# Nanobody design against a PWI domain-containing protein from Rodentolepis nana

Target sequence: MLTGSIITLTPKARQELEKWCVNKLSAFQTGNVDIPTLISVLCDMEEDQDVLECIESSFGKSQRVSNFSKAFVEKRANLMGATA

Starting nanobody, numbered sequentially along the chain: DVQLVESGGGSVQAGGSLRLSCAASGKTSRILAMGWFRQAPGKEREGVAAGFIFKRETYYADSVKGRFTVSLDNAENTVYLQMNSLKPEDTALYYCAASRRFDMDWSNPGDYDYWGQGTQVTVSS

Structure prediction before any mutation:
Amino acid sequence: MLTGSIITLTPKARQELEKWCVNKLSAFQTGNVDIPTLISVLCDMEEDQDVLECIESSFGKSQRVSNFSKAFVEKRANLMGATA
Amino acid sequence: DVQLVESGGGSVQAGGSLRLSCAASGKTSRILAMGWFRQAPGKEREGVAAGFIFKRETYYADSVKGRFTVSLDNAENTVYLQMNSLKPEDTALYYCAASRRFDMDWSNPGDYDYWGQGTQVTVSS
């Protein structure tokens, strides 16, 4: 794996992704979860499967968790310009 | 790479308290969990307490529940172990450990990627 991975989010794009995450996760029960830290961890994950598993570890398995994971991956890809 | 440095060990009489600290340095953004293990002479290393950086939930061995408290300071990349009501059977070398995994068994040494060199805790009668 190369240092500085192939494509990463710009600081502005990362900030936008984090803000988006805050809005989307506001409907979740956040009792034992440190939401700002979770978002930071998710933004650093390169693999889509790791994103899903991390969210499942935080909130349990559910369709809502699966939907968020898919939306997060798509949102990040759009911010990186990789969707085309 | 990650380096873990423990501190806070020492000798105390039964019923006393100690607070262990473990500071992580290096590529700490890859650490998702930290915990404490201990090993007494002639025994296998056993899990004591652990937590994840993104969850408030913490895990404990049955033998220390109610007496020990683990806490993580994400800003300082440091994990603490507050040990109260210490007993002679708590005497051991205490190791800090860190993991890059979130789907791990907190008490399984094999699931931790980084280890400190240990700090001695001795509890006298």

All structures and binding outcomes here came from computational prediction rather than measurement.

## The CDR2 edge and the CDR3 hydrophobic contact

In the first step, Arg56His + Phe102Trp left predicted affinity about unchanged. In CDR2, Arg56 had rested on the target's Asn32 and hydrogen-bonded to the backbone there and at Val33. In CDR3, Phe102 had lain against the target's Met45, Asp50, Glu53 and Cys54. The variant could not be placed reliably, so the contacts of the new rings were unknown. The starting sequence remained the working design.

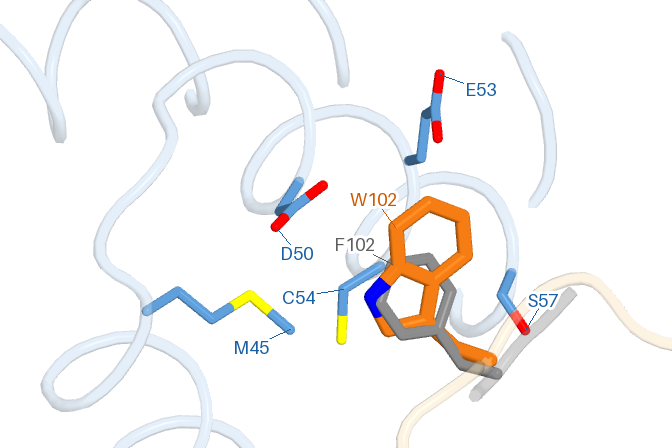
Phe102Trp beside target Met45, Asp50, Glu53 and Cys54, with the old side chain gray, the new one orange and target residues blue. Each close-up shows one of several predicted models, with close polar atoms joined by dashes; the text follows the consensus of the predictions, so the two can differ.

Phe54Tyr + Glu57Phe, both in CDR2, was predicted to weaken binding and was dropped. Phe54 had packed against the target's helical Thr37 and Leu38, with a backbone-to-backbone hydrogen bond to Asp34, while Glu57 only grazed target Asn32. No dependable binding geometry emerged to show whether the added hydroxyl or the new ring was less welcome.

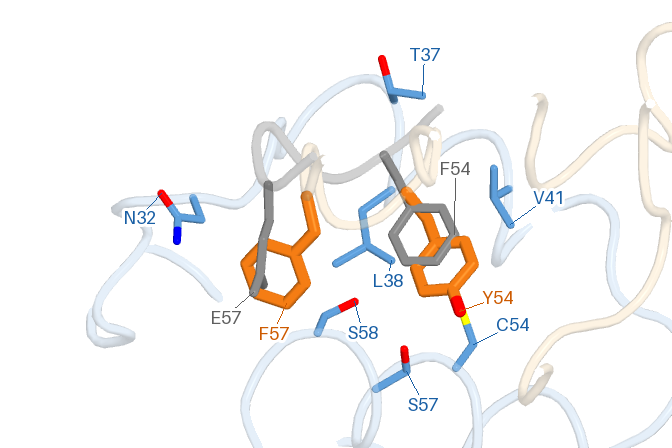
Phe54Tyr + Glu57Phe overlaid on the earlier pose, near target Asn32, Thr37, Leu38 and Ser57.

Predicted affinity decreased with Arg56Trp + Glu57Leu, which was set aside. Two charged residues next to the target's Asn32 loop became hydrophobic, plausibly a poor match for an amide side chain and exposed backbone, though the variant's placement was uncertain.

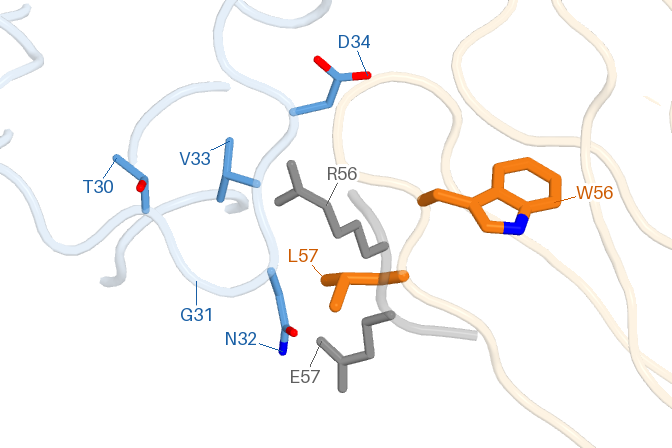
Arg56Trp + Glu57Leu overlaid on the earlier pose, beside target Gly31, Asn32 and Val33.

Arg56Pro + Asp111Glu was predicted to destabilize the complex and was not kept. Asp111, in CDR3, had no lasting contact with the target. Proline lacks a backbone NH and restricts the chain, so it may have disturbed the pairing with target Asn32, but there was no trustworthy structure to check.

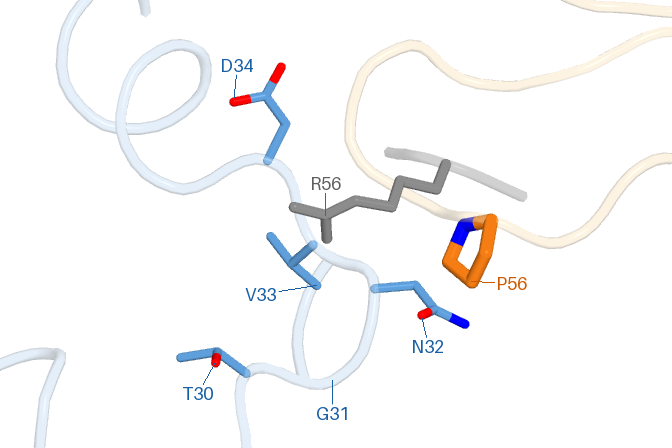
Arg56Pro beside the target loop from Thr30 to Asp34.

The variant with Phe54Lys + Phe102Ile was predicted to bind worse and was discarded. It put a charge where a ring had met target Thr37 and Leu38, and a smaller hydrophobic residue where another had met target Met45 and Cys54. Its pose was unresolved, and this step alone could not separate the two effects.

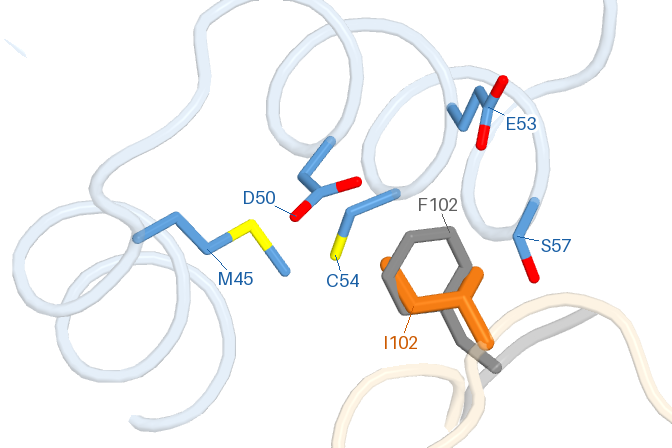
Phe102Ile overlaid on the earlier pose, near target Met45, Asp50, Glu53 and Cys54.

## The Val41 patch and the surrounding contacts

Leu32Gly + Ile53Thr decreased predicted affinity, leaving the working design as it was. Leu32 in CDR1 and Ile53 in CDR2 had both leaned on the target's Val41, with Ile53 also reaching Thr37. Removing one side chain and shrinking the other may have uncovered too much of this patch, although the new arrangement was not reliably modelled.

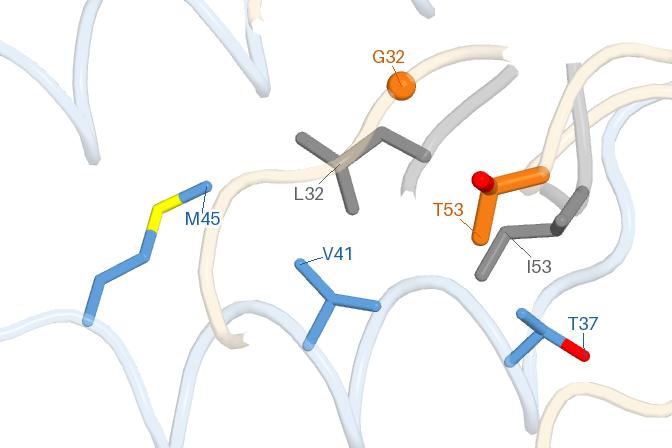
Leu32Gly + Ile53Thr near target Thr37, Val41 and Met45.

Binding was predicted to weaken with Glu57Leu + Phe102Ser, and the pair was dropped. Glu57 had little contact to lose, whereas a small polar serine would be unlikely to replace the packing of Phe102 on target Met45 and Cys54. No firm pose was available to test that reading.

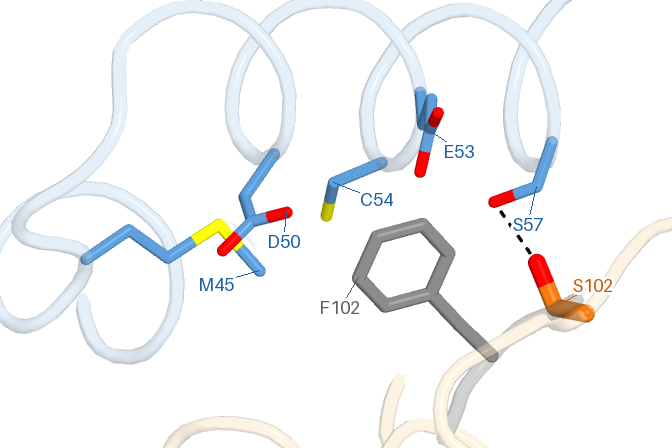
Phe102Ser facing target Met45, Asp50, Glu53 and Cys54.

Phe54Ser + Phe102Asn was predicted to destabilize the complex and was not adopted. Both rings gave way to small polar groups, and the nanobody found no clear position. Lost hydrophobic burial against target Leu38 and Met45 was a plausible cause.

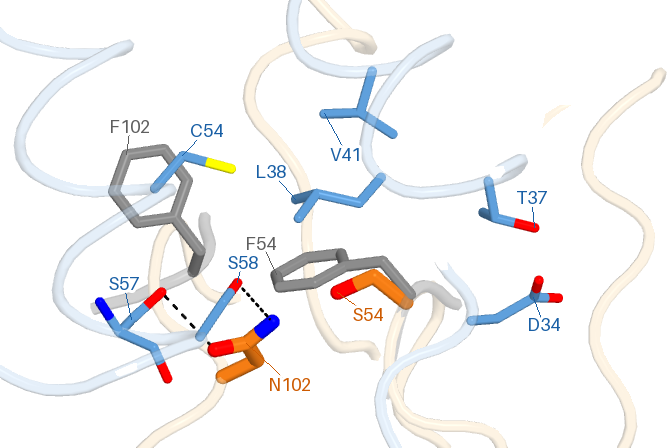
Phe54Ser + Phe102Asn, with target Thr37, Leu38, Cys54 and Ser57.

With Arg56Gln + Glu57Tyr, predicted affinity decreased, so the working design stayed. Glutamine can still form hydrogen bonds but lacks the reach and charge that arginine had offered near target Asn32 and Val33. An uncertain pose left the role of each replacement open.

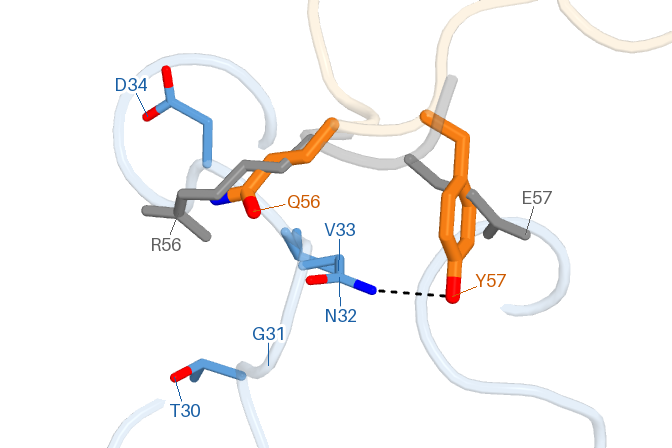
Arg56Gln + Glu57Tyr beside target Gly31, Asn32, Val33 and Asp34.

## The acidic surface and the Ser57 contact

Ser29Lys + Phe102Ile was predicted to strengthen binding and became the working design. Ser29 in CDR1 had made no steady contact, while Lys29 brushed the target's Asp44, bringing a positive charge toward an acid. Ile102 kept the packing on target Met45, Glu53 and Cys54, though not Asp50, and the binder's Phe54 gained contact with target Ser57. Charge attraction, a closer fit or both could have helped. The result also cast suspicion on Lys54 in the earlier pairing with Ile102.

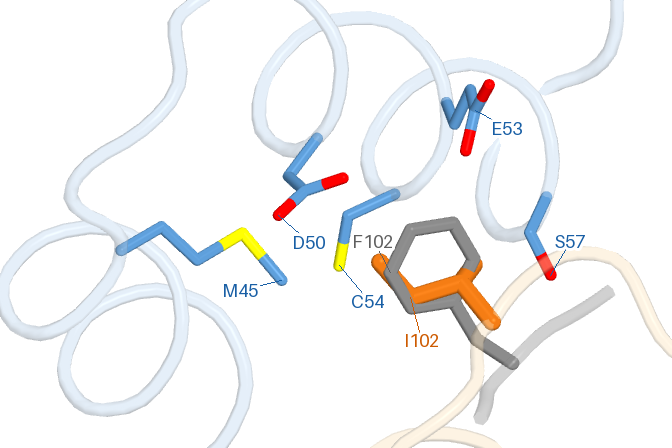
Phe102Ile beside target Met45, Asp50, Glu53 and Cys54.

Lys55Glu + Ile102Leu sharply decreased predicted affinity and was rejected. Lys55 in CDR2 had hydrogen-bonded to both the side chain and backbone of target Ser57. Glutamate cannot donate such bonds and might be repelled by this acidic face, while leucine changed the branching against target Met45 and Cys54. With no credible pose, neither could be singled out.

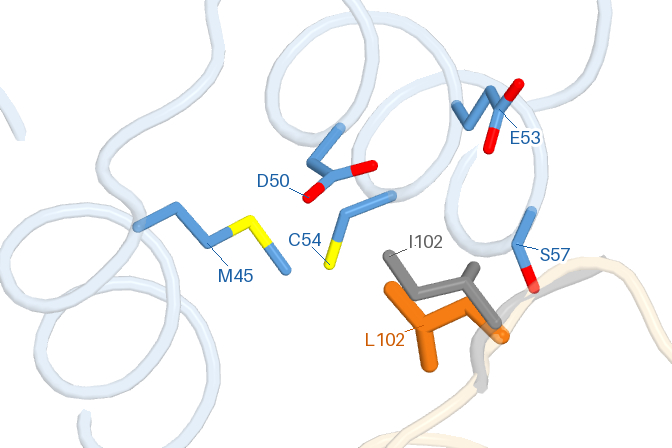
Ile102Leu overlaid on the earlier pose, near target Met45, Asp50, Glu53 and Cys54.

Ile53Glu + Asp103Gln was predicted to bind far worse and was not carried forward. Asp103 in CDR3 had started near the like-charged target Glu53 but no longer made steady contact. Ile53 still packed on target Thr37 and Val41, where burying a carboxylate would probably be costly. The variant's own contacts could not be established.

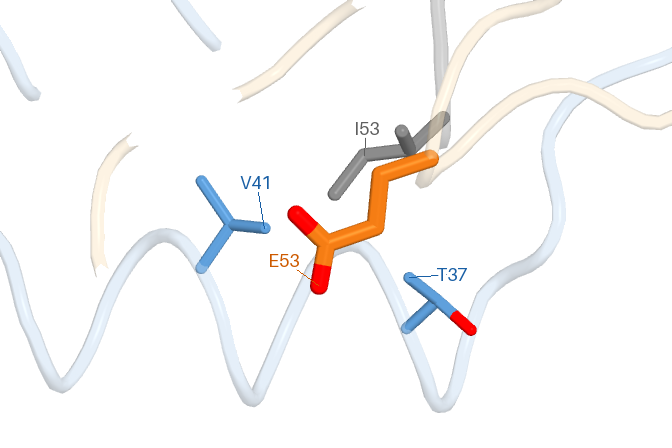
Ile53Glu facing target Thr37 and Val41.

## The central aromatic site and the periphery

A large decrease in predicted affinity followed Phe54Lys + Met104Phe, which was discarded. Met104 in CDR3 had no regular target contact, but Phe54 now spanned the target's Thr37, Leu38, Cys54 and Ser57. A flexible, charged lysine seemed a poor substitute for a ring between these helices, though no clear pose confirmed it.

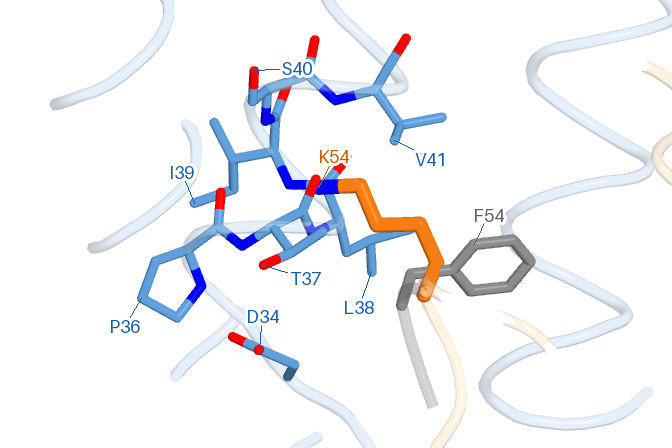
Phe54Lys overlaid on the earlier pose, near target Asp34, Thr37, Leu38 and Val41.

Arg30Val + Phe54Tyr was predicted to weaken binding and was not retained. Tyr54 preserved the ring's packing and the backbone bond to target Asp34, and added a hydrogen bond to target Ser57. The binder's Glu57 also settled against target Asn32. Neither residue at CDR1 position 30 made steady contact, so the contacts did not explain the loss. Desolvating the hydroxyl or removing a positive charge may have outweighed the additions.

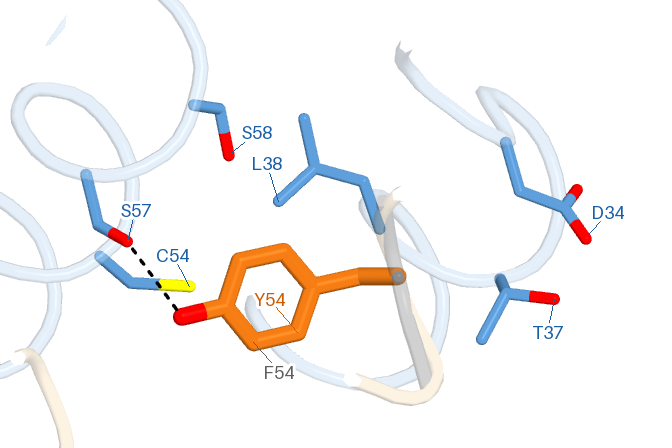
Phe54Tyr among target Thr37, Leu38, Cys54 and Ser57.

Predicted affinity increased with Thr28Ile + Trp106Phe, which became the new working design. Neither CDR1 position 28 nor CDR3 position 106 touched the target consistently, before or after. An indirect effect on loop shape was possible, but the contacts offered no explanation.

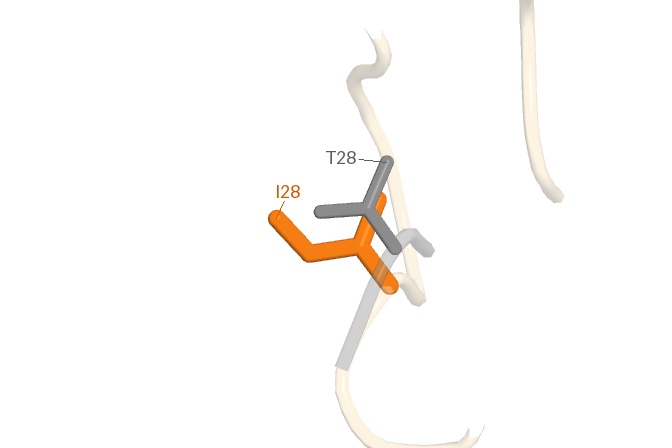
Thr28Ile, with no target residue close enough to be drawn.

## The hydrophobic sites around Cys54 and Val41

Phe54Lys + Ile102Phe was predicted to destabilize the complex severely and was dropped. It removed the ring from target Thr37, Leu38, Cys54 and Ser57 and restored the original one at position 102, where isoleucine had by now reached target Asp50 as well. No reliable pose resulted. Lys54 had accompanied a predicted loss with three different partners, making it the likelier cause.

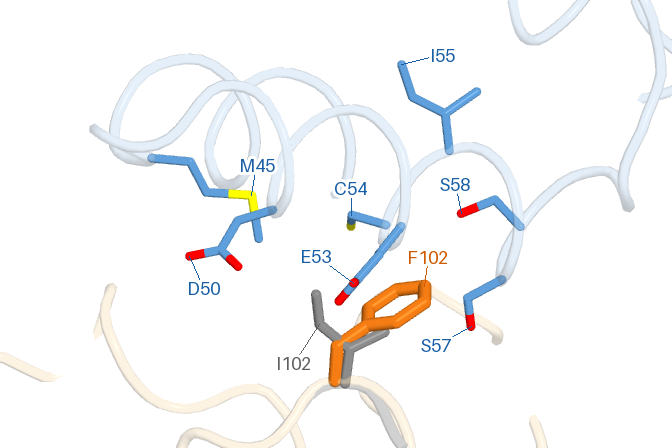
Ile102Phe overlaid on the earlier pose, near target Met45, Asp50, Glu53 and Cys54.

Ile31Ala + Ile53Thr was predicted to stabilize the complex and was kept. Ile31 in CDR1 had made no steady contact, whereas Ala31 lightly touched target Val41. Thr53 gave up the packing of isoleucine on target Thr37 and Val41 and only skimmed Asp34 and Thr37. Smaller side chains may have let the loops seat more closely. Since Thr53 was tolerated here, its earlier loss alongside Leu32Gly more likely reflected the missing leucine.

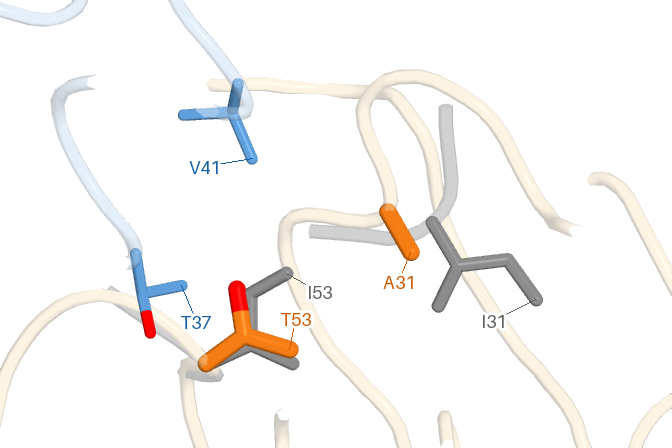
Ile31Ala + Ile53Thr near target Thr37 and Val41.

## The assembled interface

The best design carried Thr28Ile + Ser29Lys + Ile31Ala + Ile53Thr + Phe102Ile + Trp106Phe. It was predicted to bind far better than the start, with a confidently modelled interface.

Final sequence: DVQLVESGGGSVQAGGSLRLSCAASGKIKRALAMGWFRQAPGKEREGVAAGFTFKRETYYADSVKGRFTVSLDNAENTVYLQMNSLKPEDTALYYCAASRRIDMDFSNPGDYDYWGQGTQVTVSS

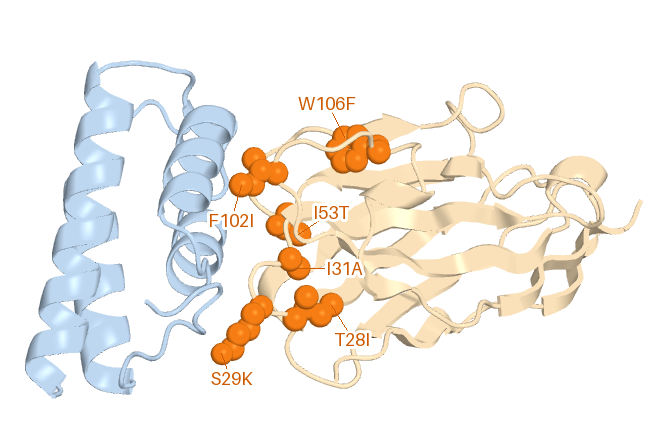
The whole final complex, with the target pale blue, the binder pale orange and side chains that differ from the start as orange spheres.

## What this target wants from a binder

The predictions favored a hydrophobic center. The binder's Phe54 covered target Thr37, Leu38, Cys54 and Ser57 while pairing with the Asp34 backbone. Leu32 covered target Val41 and Met45, and Ile102 packed on target Met45, Asp50, Glu53 and Cys54. Position 53 accepted a small, neutral threonine alongside Ala31.

Around that center, the models favored positive charges and hydrogen-bond donors. In the final complex, Lys29 lay against target Asp44, while Arg30 made a backbone hydrogen bond with Asp44, packed on Met45 and formed a salt bridge with Asp50. Lys55 bonded to target Ser57, Arg56 to the backbone of target Gly31 and Asn32, and framework Asn74 to target Asp34 and Thr37. The binder's Lys27 sat near the like-charged target Arg14, an untested possible liability.

The predictions argued against lysine, serine or tyrosine at 54, small polar residues at 102, glycine at 32, acids at 53 or 55, and hydrophobic or aromatic residues at 57. No variant replacing Arg56 increased predicted affinity. Because every step paired two replacements, these preferences were inferences rather than isolated effects.